Reshaping a minibinder against a bacterial GNAT acetyltransferase

The surface covered by the binder joined a strand near the target's N-terminus, the short helix preceding it, and one face of a longer helix later in the chain. The target was a bacterial acetyltransferase of the GNAT family, and the 91-residue minibinder met it mainly through its first and third helices. All structures and binding outcomes here were predicted by computer, not measured.

Target sequence: MDEPDLSTVNCRFLKAADTNELMALYKDAGWWDQACEQHPQFLSRVVPDSALFVGAFYQKKMIGMGRALSDLVSDAYIQDVVVLQKFRGIGIGRKIIHTLITGLKEHGVDWIGLIGEPGTRKFYESLGFRPMSGHTPYRLKD

Starting binder: MNNERFLDLFNELQDVAQEFAKSGKADEERLERVFEKMMELLEENGFNKNLVKGFISAFELVEEFYPDLRPYVERYLKAFEELLEEIEENQ

Predicted structure:
Amino acid sequence: MDEPDLSTVNCRFLKAADTNELMALYKDAGWWDQACEQHPQFLSRVVPDSALFVGAFYQKKMIGMGRALSDLVSDAYIQDVVVLQKFRGIGIGRKIIHTLITGLKEHGVDWIGLIGEPGTRKFYESLGFRPMSGHTPYRLKD
Amino acid sequence: MNNERFLDLFNELQDVAQEFAKSGKADEERLERVFEKMMELLEENGFNKNLVKGFISAFELVEEFYPDLRPYVERYLKAFEELLEEIEENQ
Repeated sequence: MDEPDLSTVNCRFLKAADTNELMALYKDAGWWDQACEQHPQFLSRVVPDSALFVGAFYQKKMIGMGRALSDLVSDAYIQDVVVLQKFRGIGIGRKIIHTLITGLKEHGVDWIGLIGEPGTRKFYESLGFRPMSGHTPYRLKD
Repeated sequence: MNNERFLDLFNELQDVAQEFAKSGKADEERLERVFEKMMELLEENGFNKNLVKGFISAFELVEEFYPDLRPYVERYLKAFEELLEEIEENQ
């Protein structure tokens, strides 16, 4: 049986990643727009400029990722968590988040936040996150 | 504060666990060497409490995602938990 099993997916911290594999993940997530197309060189900075970057690998190909942005003093924000659609539903995203939390704990970061995509509430609650009641996320309007 | 060495040791532990999942054989000598390197890093960093917590979390992750490896790693997790308790007693 060639179907992926969670134990055959290696989540690891990265210092660099293949830009074509990063591009595929961004496109799969729906995060690739015309600005990305015109300036794809930003991909070379995503991994080294993140406080932590985790790649999930199946048969040596990166099929998921997640990253933490932080000054590594007190707070961190998790973002860009994605698993390729055909690998979803077997716990890879959970493994990515646990890996990120492990690295953040080693730094002594004890406040870890995120903005979940619509429909992800139960996923993040199962990982120990809770909604920030009474808070509203804001985004600068383009 | 050498976070890079922590991350490398984490990755090596994950490699041991993945090889176990593929082969069904725990490489106990490699696990011992990874643990020894983790202890060396702790010693070099004055038994930093957060570094100990990071190693605890790394082994907890292994036990969760590779439960059949638990009998081979539980003593290392226990060792780090006891070390953390000692550090907190001496504050």

Every substitution was made in the binder, on the current lead, meaning the best design up to that point.

(1) N50→G and E64→G changed helix 3, where N50 had rested against target G108, and E64 had formed a salt bridge with target R94 and a hydrogen bond with target H98. This variant was predicted to perform worse than the starting design. G50 only grazed target K105 and E106, and G64 made no lasting contact. Lost interactions and glycine's tendency to loosen helices may both have mattered.

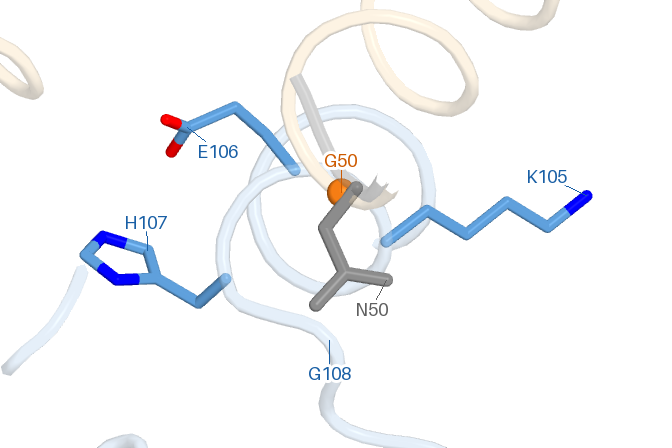
N50→G beside target K105, E106 and G108, with the old side chain gray, the new one orange and target residues blue. Throughout, dashed lines are the polar contacts of just the one model drawn; the text counts only contacts that most of the models share.

(2) E4→D shortened an acid paired with target K15, and G54→V added bulk where glycine had skimmed target T102 and E106. The variant appeared in the model to bind far less strongly than the current lead. D4 kept the salt bridge and V54 pressed against target K105 and E106, but binder N3, F6 and N50 each lost an interaction. The branched valine may have wedged the surfaces apart.

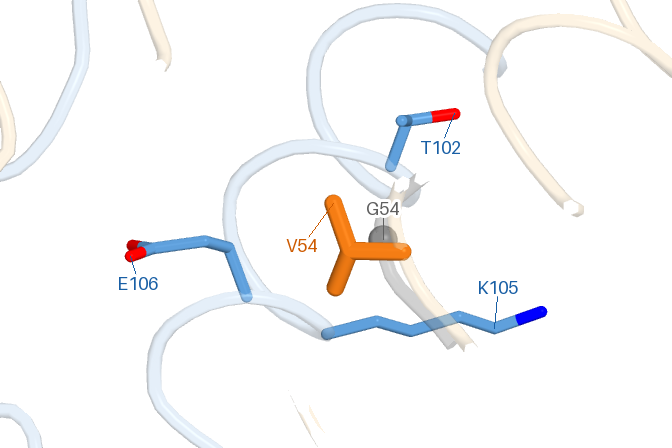
G54→V with target T102, K105 and E106.

(3) L7→R and Q14→S altered helix 1, where L7 had lain against target F13 and L52, and Q14 had hardly reached target N10 and C11. The pair was expected to raise affinity. R7 kept both of leucine's partners, as arginine's long aliphatic stem allows, while S14 hydrogen-bonded to target N10 and the backbone of C11. A short hydroxyl side chain plausibly fitted the strand better than glutamine. Both substitutions were carried forward.

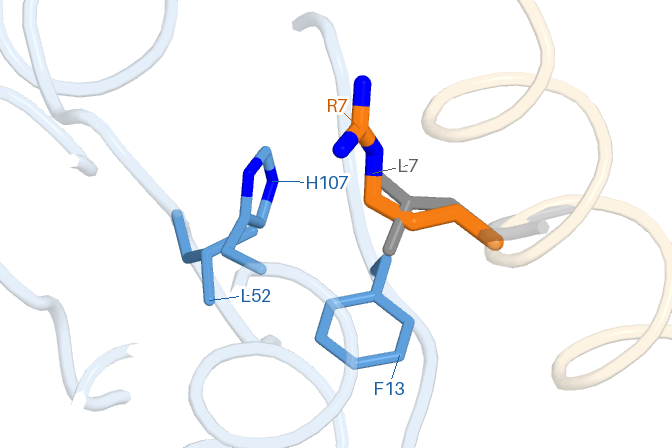
L7→R with target F13, L52 and H107.

(4) F10→Y and F65→D replaced two aromatics. F10 had contacted target F13, T99 and T102, and F65 had nestled among target L6, R94, K95 and H98. Modelled binding was weaker than in the current lead. Y10 gave up target T102 but hydrogen-bonded to T99. D65 retained only target K95, and neighboring binder E64 lost its bonds, suggesting that the ring had supported this whole corner.

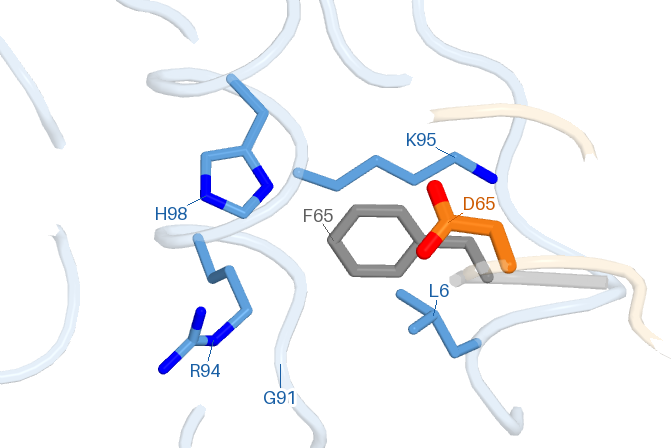
F65→D with target L6, R94, K95 and H98.

(5) N3→S shortened a residue that had hydrogen-bonded to target E106 and touched H107, while F10→Y again extended the ring beside target F13, T99 and T102. The prediction was that binding stayed about the same. S3 hydrogen-bonded to target E106 and H107, and Y10 stayed against target F13 and T99. Tyrosine's apparent tolerance pointed to F65→D as the likelier problem in variant 4. The lead was unchanged.

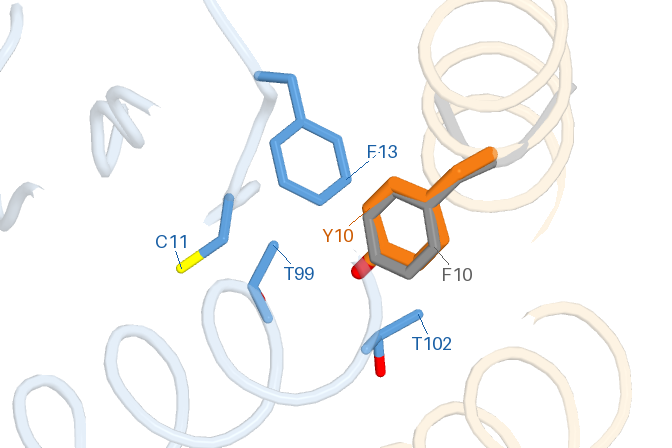
F10→Y with target C11, F13, T99 and T102.

(6) N11→Y replaced an asparagine that had touched target R12 and F13 and hydrogen-bonded to the F13 backbone. F65→Q removed the ring from among target L6, R94, K95 and H98. This variant was predicted to perform far worse than the current lead. It could not be placed reliably on the target, so its contacts were unknown. Disturbing an anchor on each helix at once may have been too much.

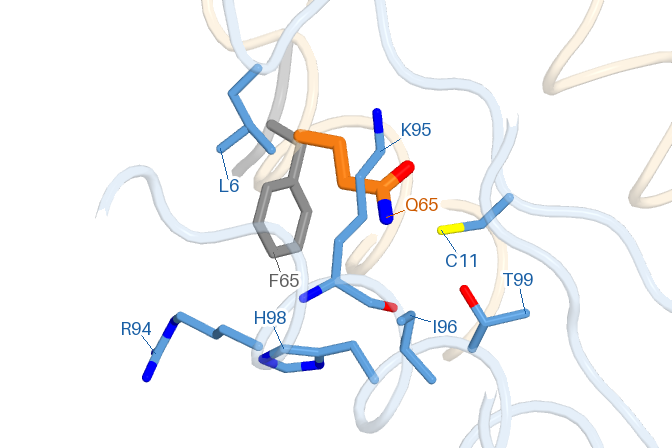
F65→Q, with the variant laid onto the earlier design's pose near target L6, R94, K95 and H98.

(7) F10→Y, beside target F13, T99 and T102, was combined with Q18→T. Q18 had touched target T8 and N10 and hydrogen-bonded to the T8 backbone. The variant seemed, by prediction, to bind more strongly than the current lead. T18 kept both neighbors and hydrogen-bonded to target N10, binder K22 reached target T8, and Y10 lay against target F13 and T99. Since variant 5 had shown no gain with tyrosine, the compact threonine was the likelier contributor. Both substitutions joined the lead.

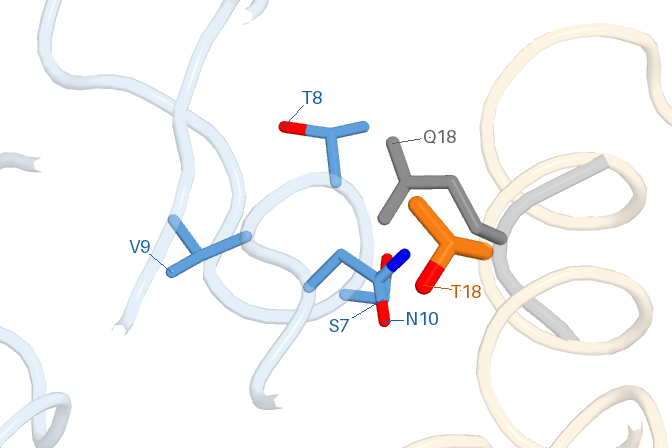
Q18→T with target S7, T8, V9 and N10.

(8) A58→P changed a residue that had just brushed target T102, and F65→L replaced the ring among target L6, R94, K95 and H98. Together they were expected to lower affinity. P58 remained marginal, and L65 held target L6 and K95 but missed R94 and H98. Leucine probably covered too little surface, and proline may have distorted helix 3.

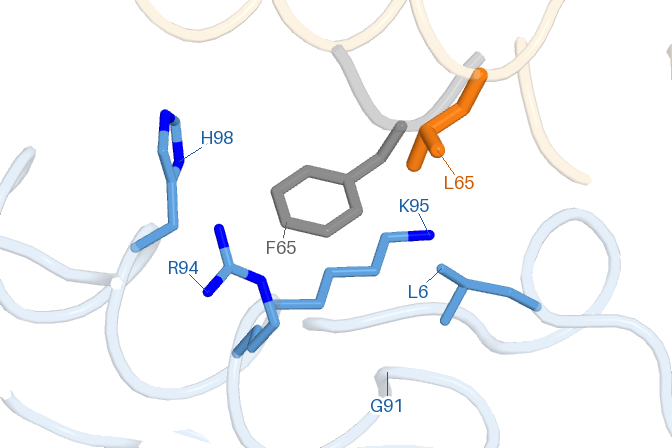
F65→L with target L6, R94, K95 and H98.

(9) N3→S, next to target E106 and H107, came with G54→A, where glycine had skimmed target T102 and E106. Computed binding was about as strong as in the current lead, which was retained. S3 hydrogen-bonded to both its neighbors and A54 met target K105 and E106, while binder R7 and L51 each lost a contact. Position 54 apparently had room for a methyl group, though perhaps not for valine.

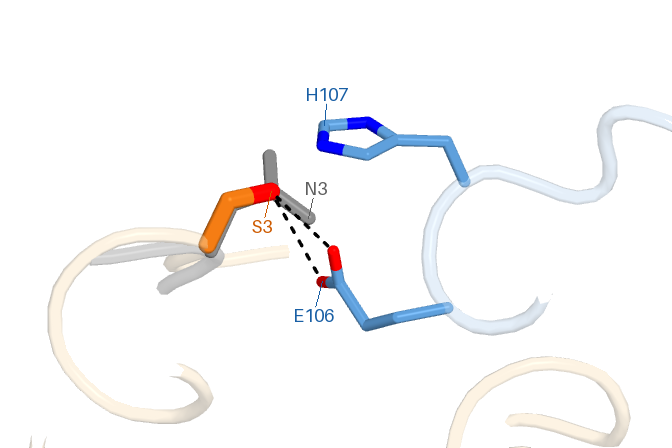
N3→S with target E106 and H107.

(10) N3→S, again beside target E106 and H107, was paired with A21→G, which removed a methyl group resting on target S7. Binding was predicted to be essentially unchanged, and the lead stood. S3 kept a hydrogen bond to target E106. G21 scarcely met target S7 and T8, but binder Y66 gained a hydrogen bond to the S7 backbone. The alanine contact seemed dispensable.

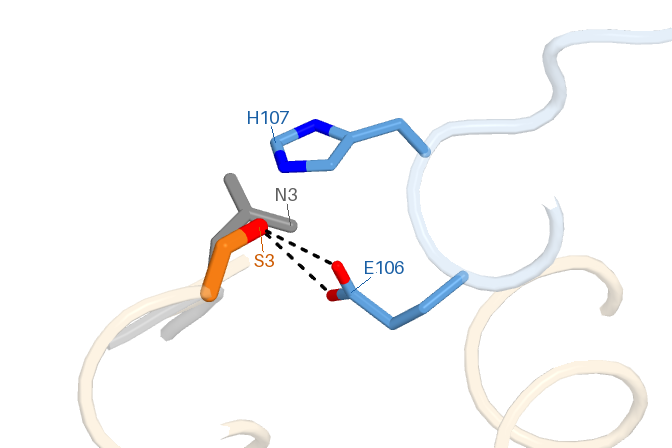
N3→S near target E106 and H107.

(11) Y10→Q removed the ring against target F13 and T99, and L61→A trimmed a leucine against target H98 and T99. In the prediction, this variant performed worse than the current lead. Q10 reached only target F13, and A61 had no consistent partner. Both had let go of target T99, so lost nonpolar packing at the center was a likely cause.

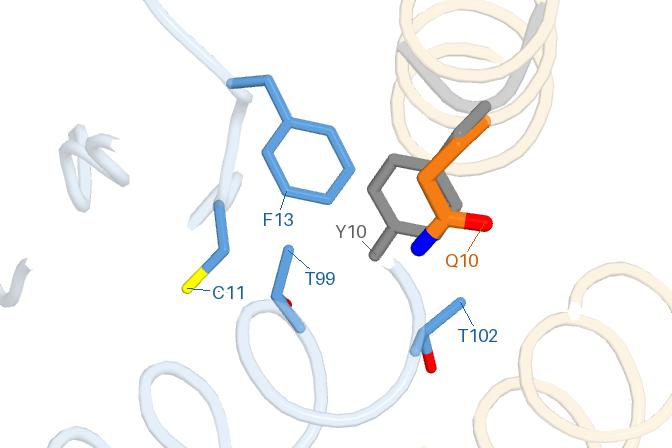
Y10→Q with target C11, F13, T99 and T102.

(12) F6→Y added a hydroxyl to a ring lying on target T102 and E106, while F65→D again replaced the ring among target L6, R94, K95 and H98. The modelled variant seemed to bind less strongly than the current lead. Y6 hydrogen-bonded to target T102 and D65 formed a salt bridge with target R94, but binder S57 lost its own hydrogen bond to T102. The new polar bonds probably could not repay the loss of F65's broad contact.

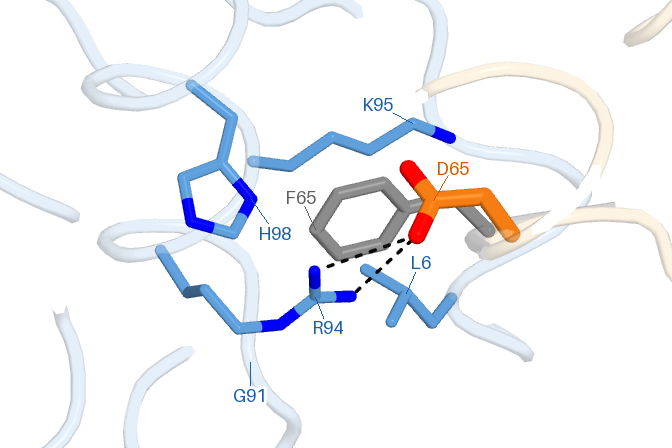
F65→D among target L6, R94, K95 and H98.

(13) Y10→L replaced the ring against target F13 and T99, and S57→F enlarged a serine hydrogen-bonded to target T102. These substitutions were expected to lower affinity sharply. L10 touched target F13 and T102 but not T99. F57 lay against target T102 and K105 without the hydrogen bond, and binder N3 lost hold of target E106. The bulky ring may have shifted the binder, although leucine could have shared the blame.

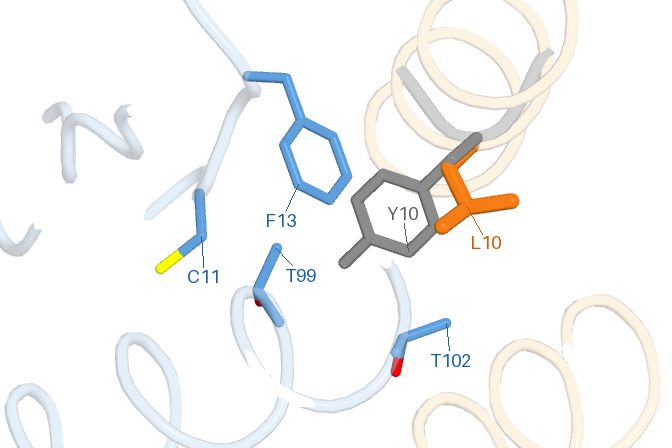
Y10→L with target C11, F13, T99 and T102.

(14) D15→E lengthened an acid that had hydrogen-bonded to target N10 and formed a salt bridge with R12. A58→L enlarged the alanine near target T102. Predicted binding was much weaker than in the current lead. E15 lost both bonds, binder T18 lost its hydrogen bond to target N10, and L58 gained no real contact. This network probably needed aspartate's exact reach, though leucine may also have crowded the binder.

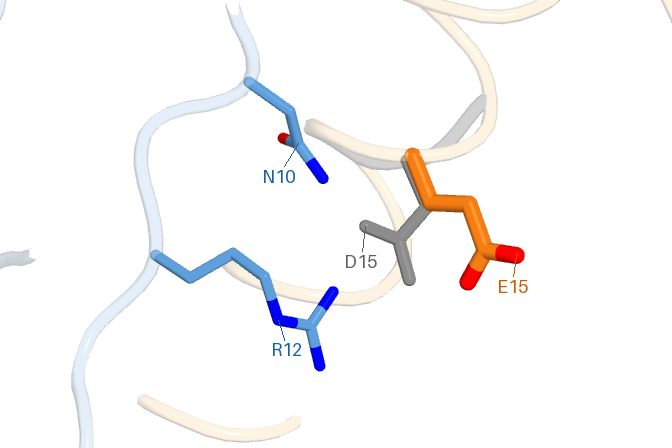
D15→E with target N10 and R12.

(15) R7→M replaced the arginine against target F13 and L52, and A21→G again removed the methyl on target S7. The prediction left binding roughly unchanged, so neither was kept. M7 held target F13 but not L52, and G21 made only glancing contact. The positive charge at position 7 thus looked unnecessary, hinting that S14 had mattered more in variant 3.

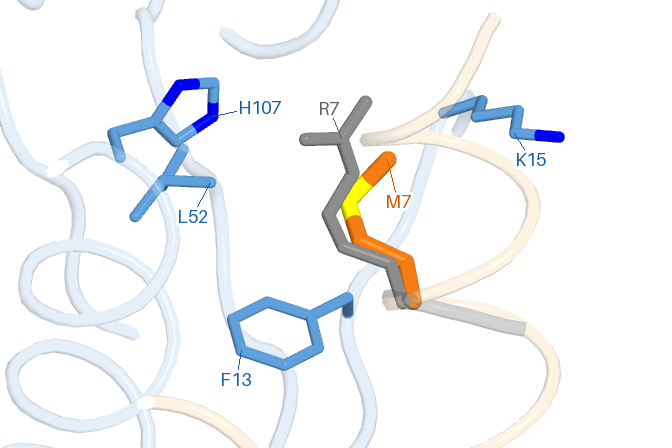
R7→M with target F13, K15, L52 and H107.

(16) A21→I enlarged the alanine on target S7, and Y66→R replaced a loop tyrosine that had touched target S7 and K95 and hydrogen-bonded to K95. This variant was predicted to perform worse than the current lead. I21 found no stable contact, and R66 kept only target S7. Arginine may have been repelled by target K95, and isoleucine may have fitted poorly.

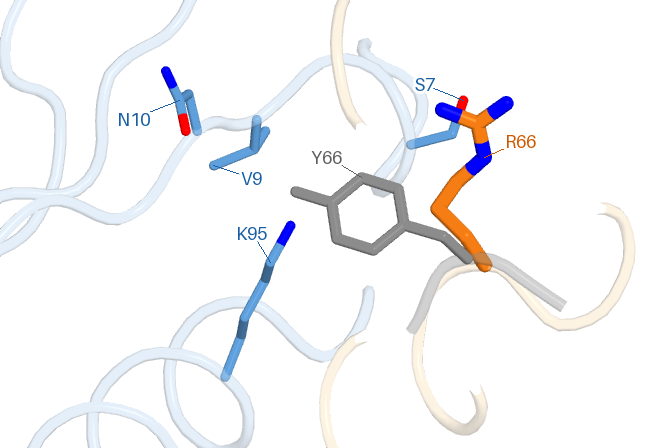
Y66→R with target S7, V9, N10 and K95.

The best design overall was variant 7, carrying L7→R, F10→Y, Q14→S and Q18→T. Its interface was modelled with confidence, and it was predicted to bind better than the starting design.

Final binder: MNNERFRDLYNELSDVATEFAKSGKADEERLERVFEKMMELLEENGFNKNLVKGFISAFELVEEFYPDLRPYVERYLKAFEELLEEIEENQ

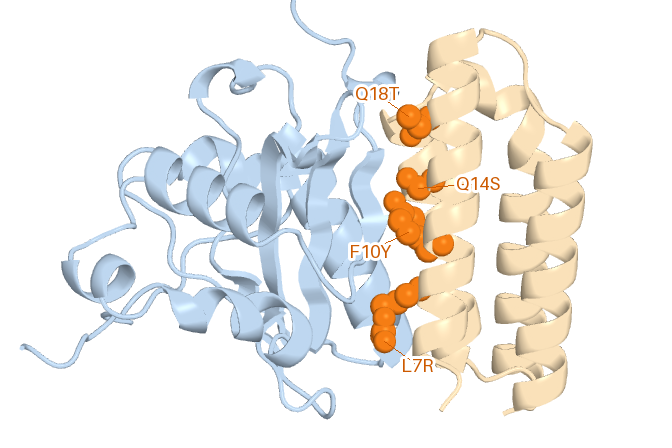
The final complex, with the target pale blue, the binder pale orange and side chains that differ from the start as orange spheres.

Because substitutions came in pairs, individual preferences remained inferences. Along the target's strand, the predictions favored compact polar side chains on the binder: N11 at the backbone of target F13, S14 and T18 around target N10, and D15 bridging target N10 and R12. They favored a nonpolar center, with a ring at binder position 10, a long aliphatic stretch at 7 against target F13, and L61 against target T99. Beside target R94 and K95, they favored keeping binder E64, F65 and Y66, and every variant lacking F65 fared worse. Binder positions 3 and 21 accepted smaller residues. The predictions argued against bulk at binder positions 54, 57 and 58, glycine or proline replacing residues in helix 3, a longer acid at 15, and trading broad aromatic contact for a salt bridge.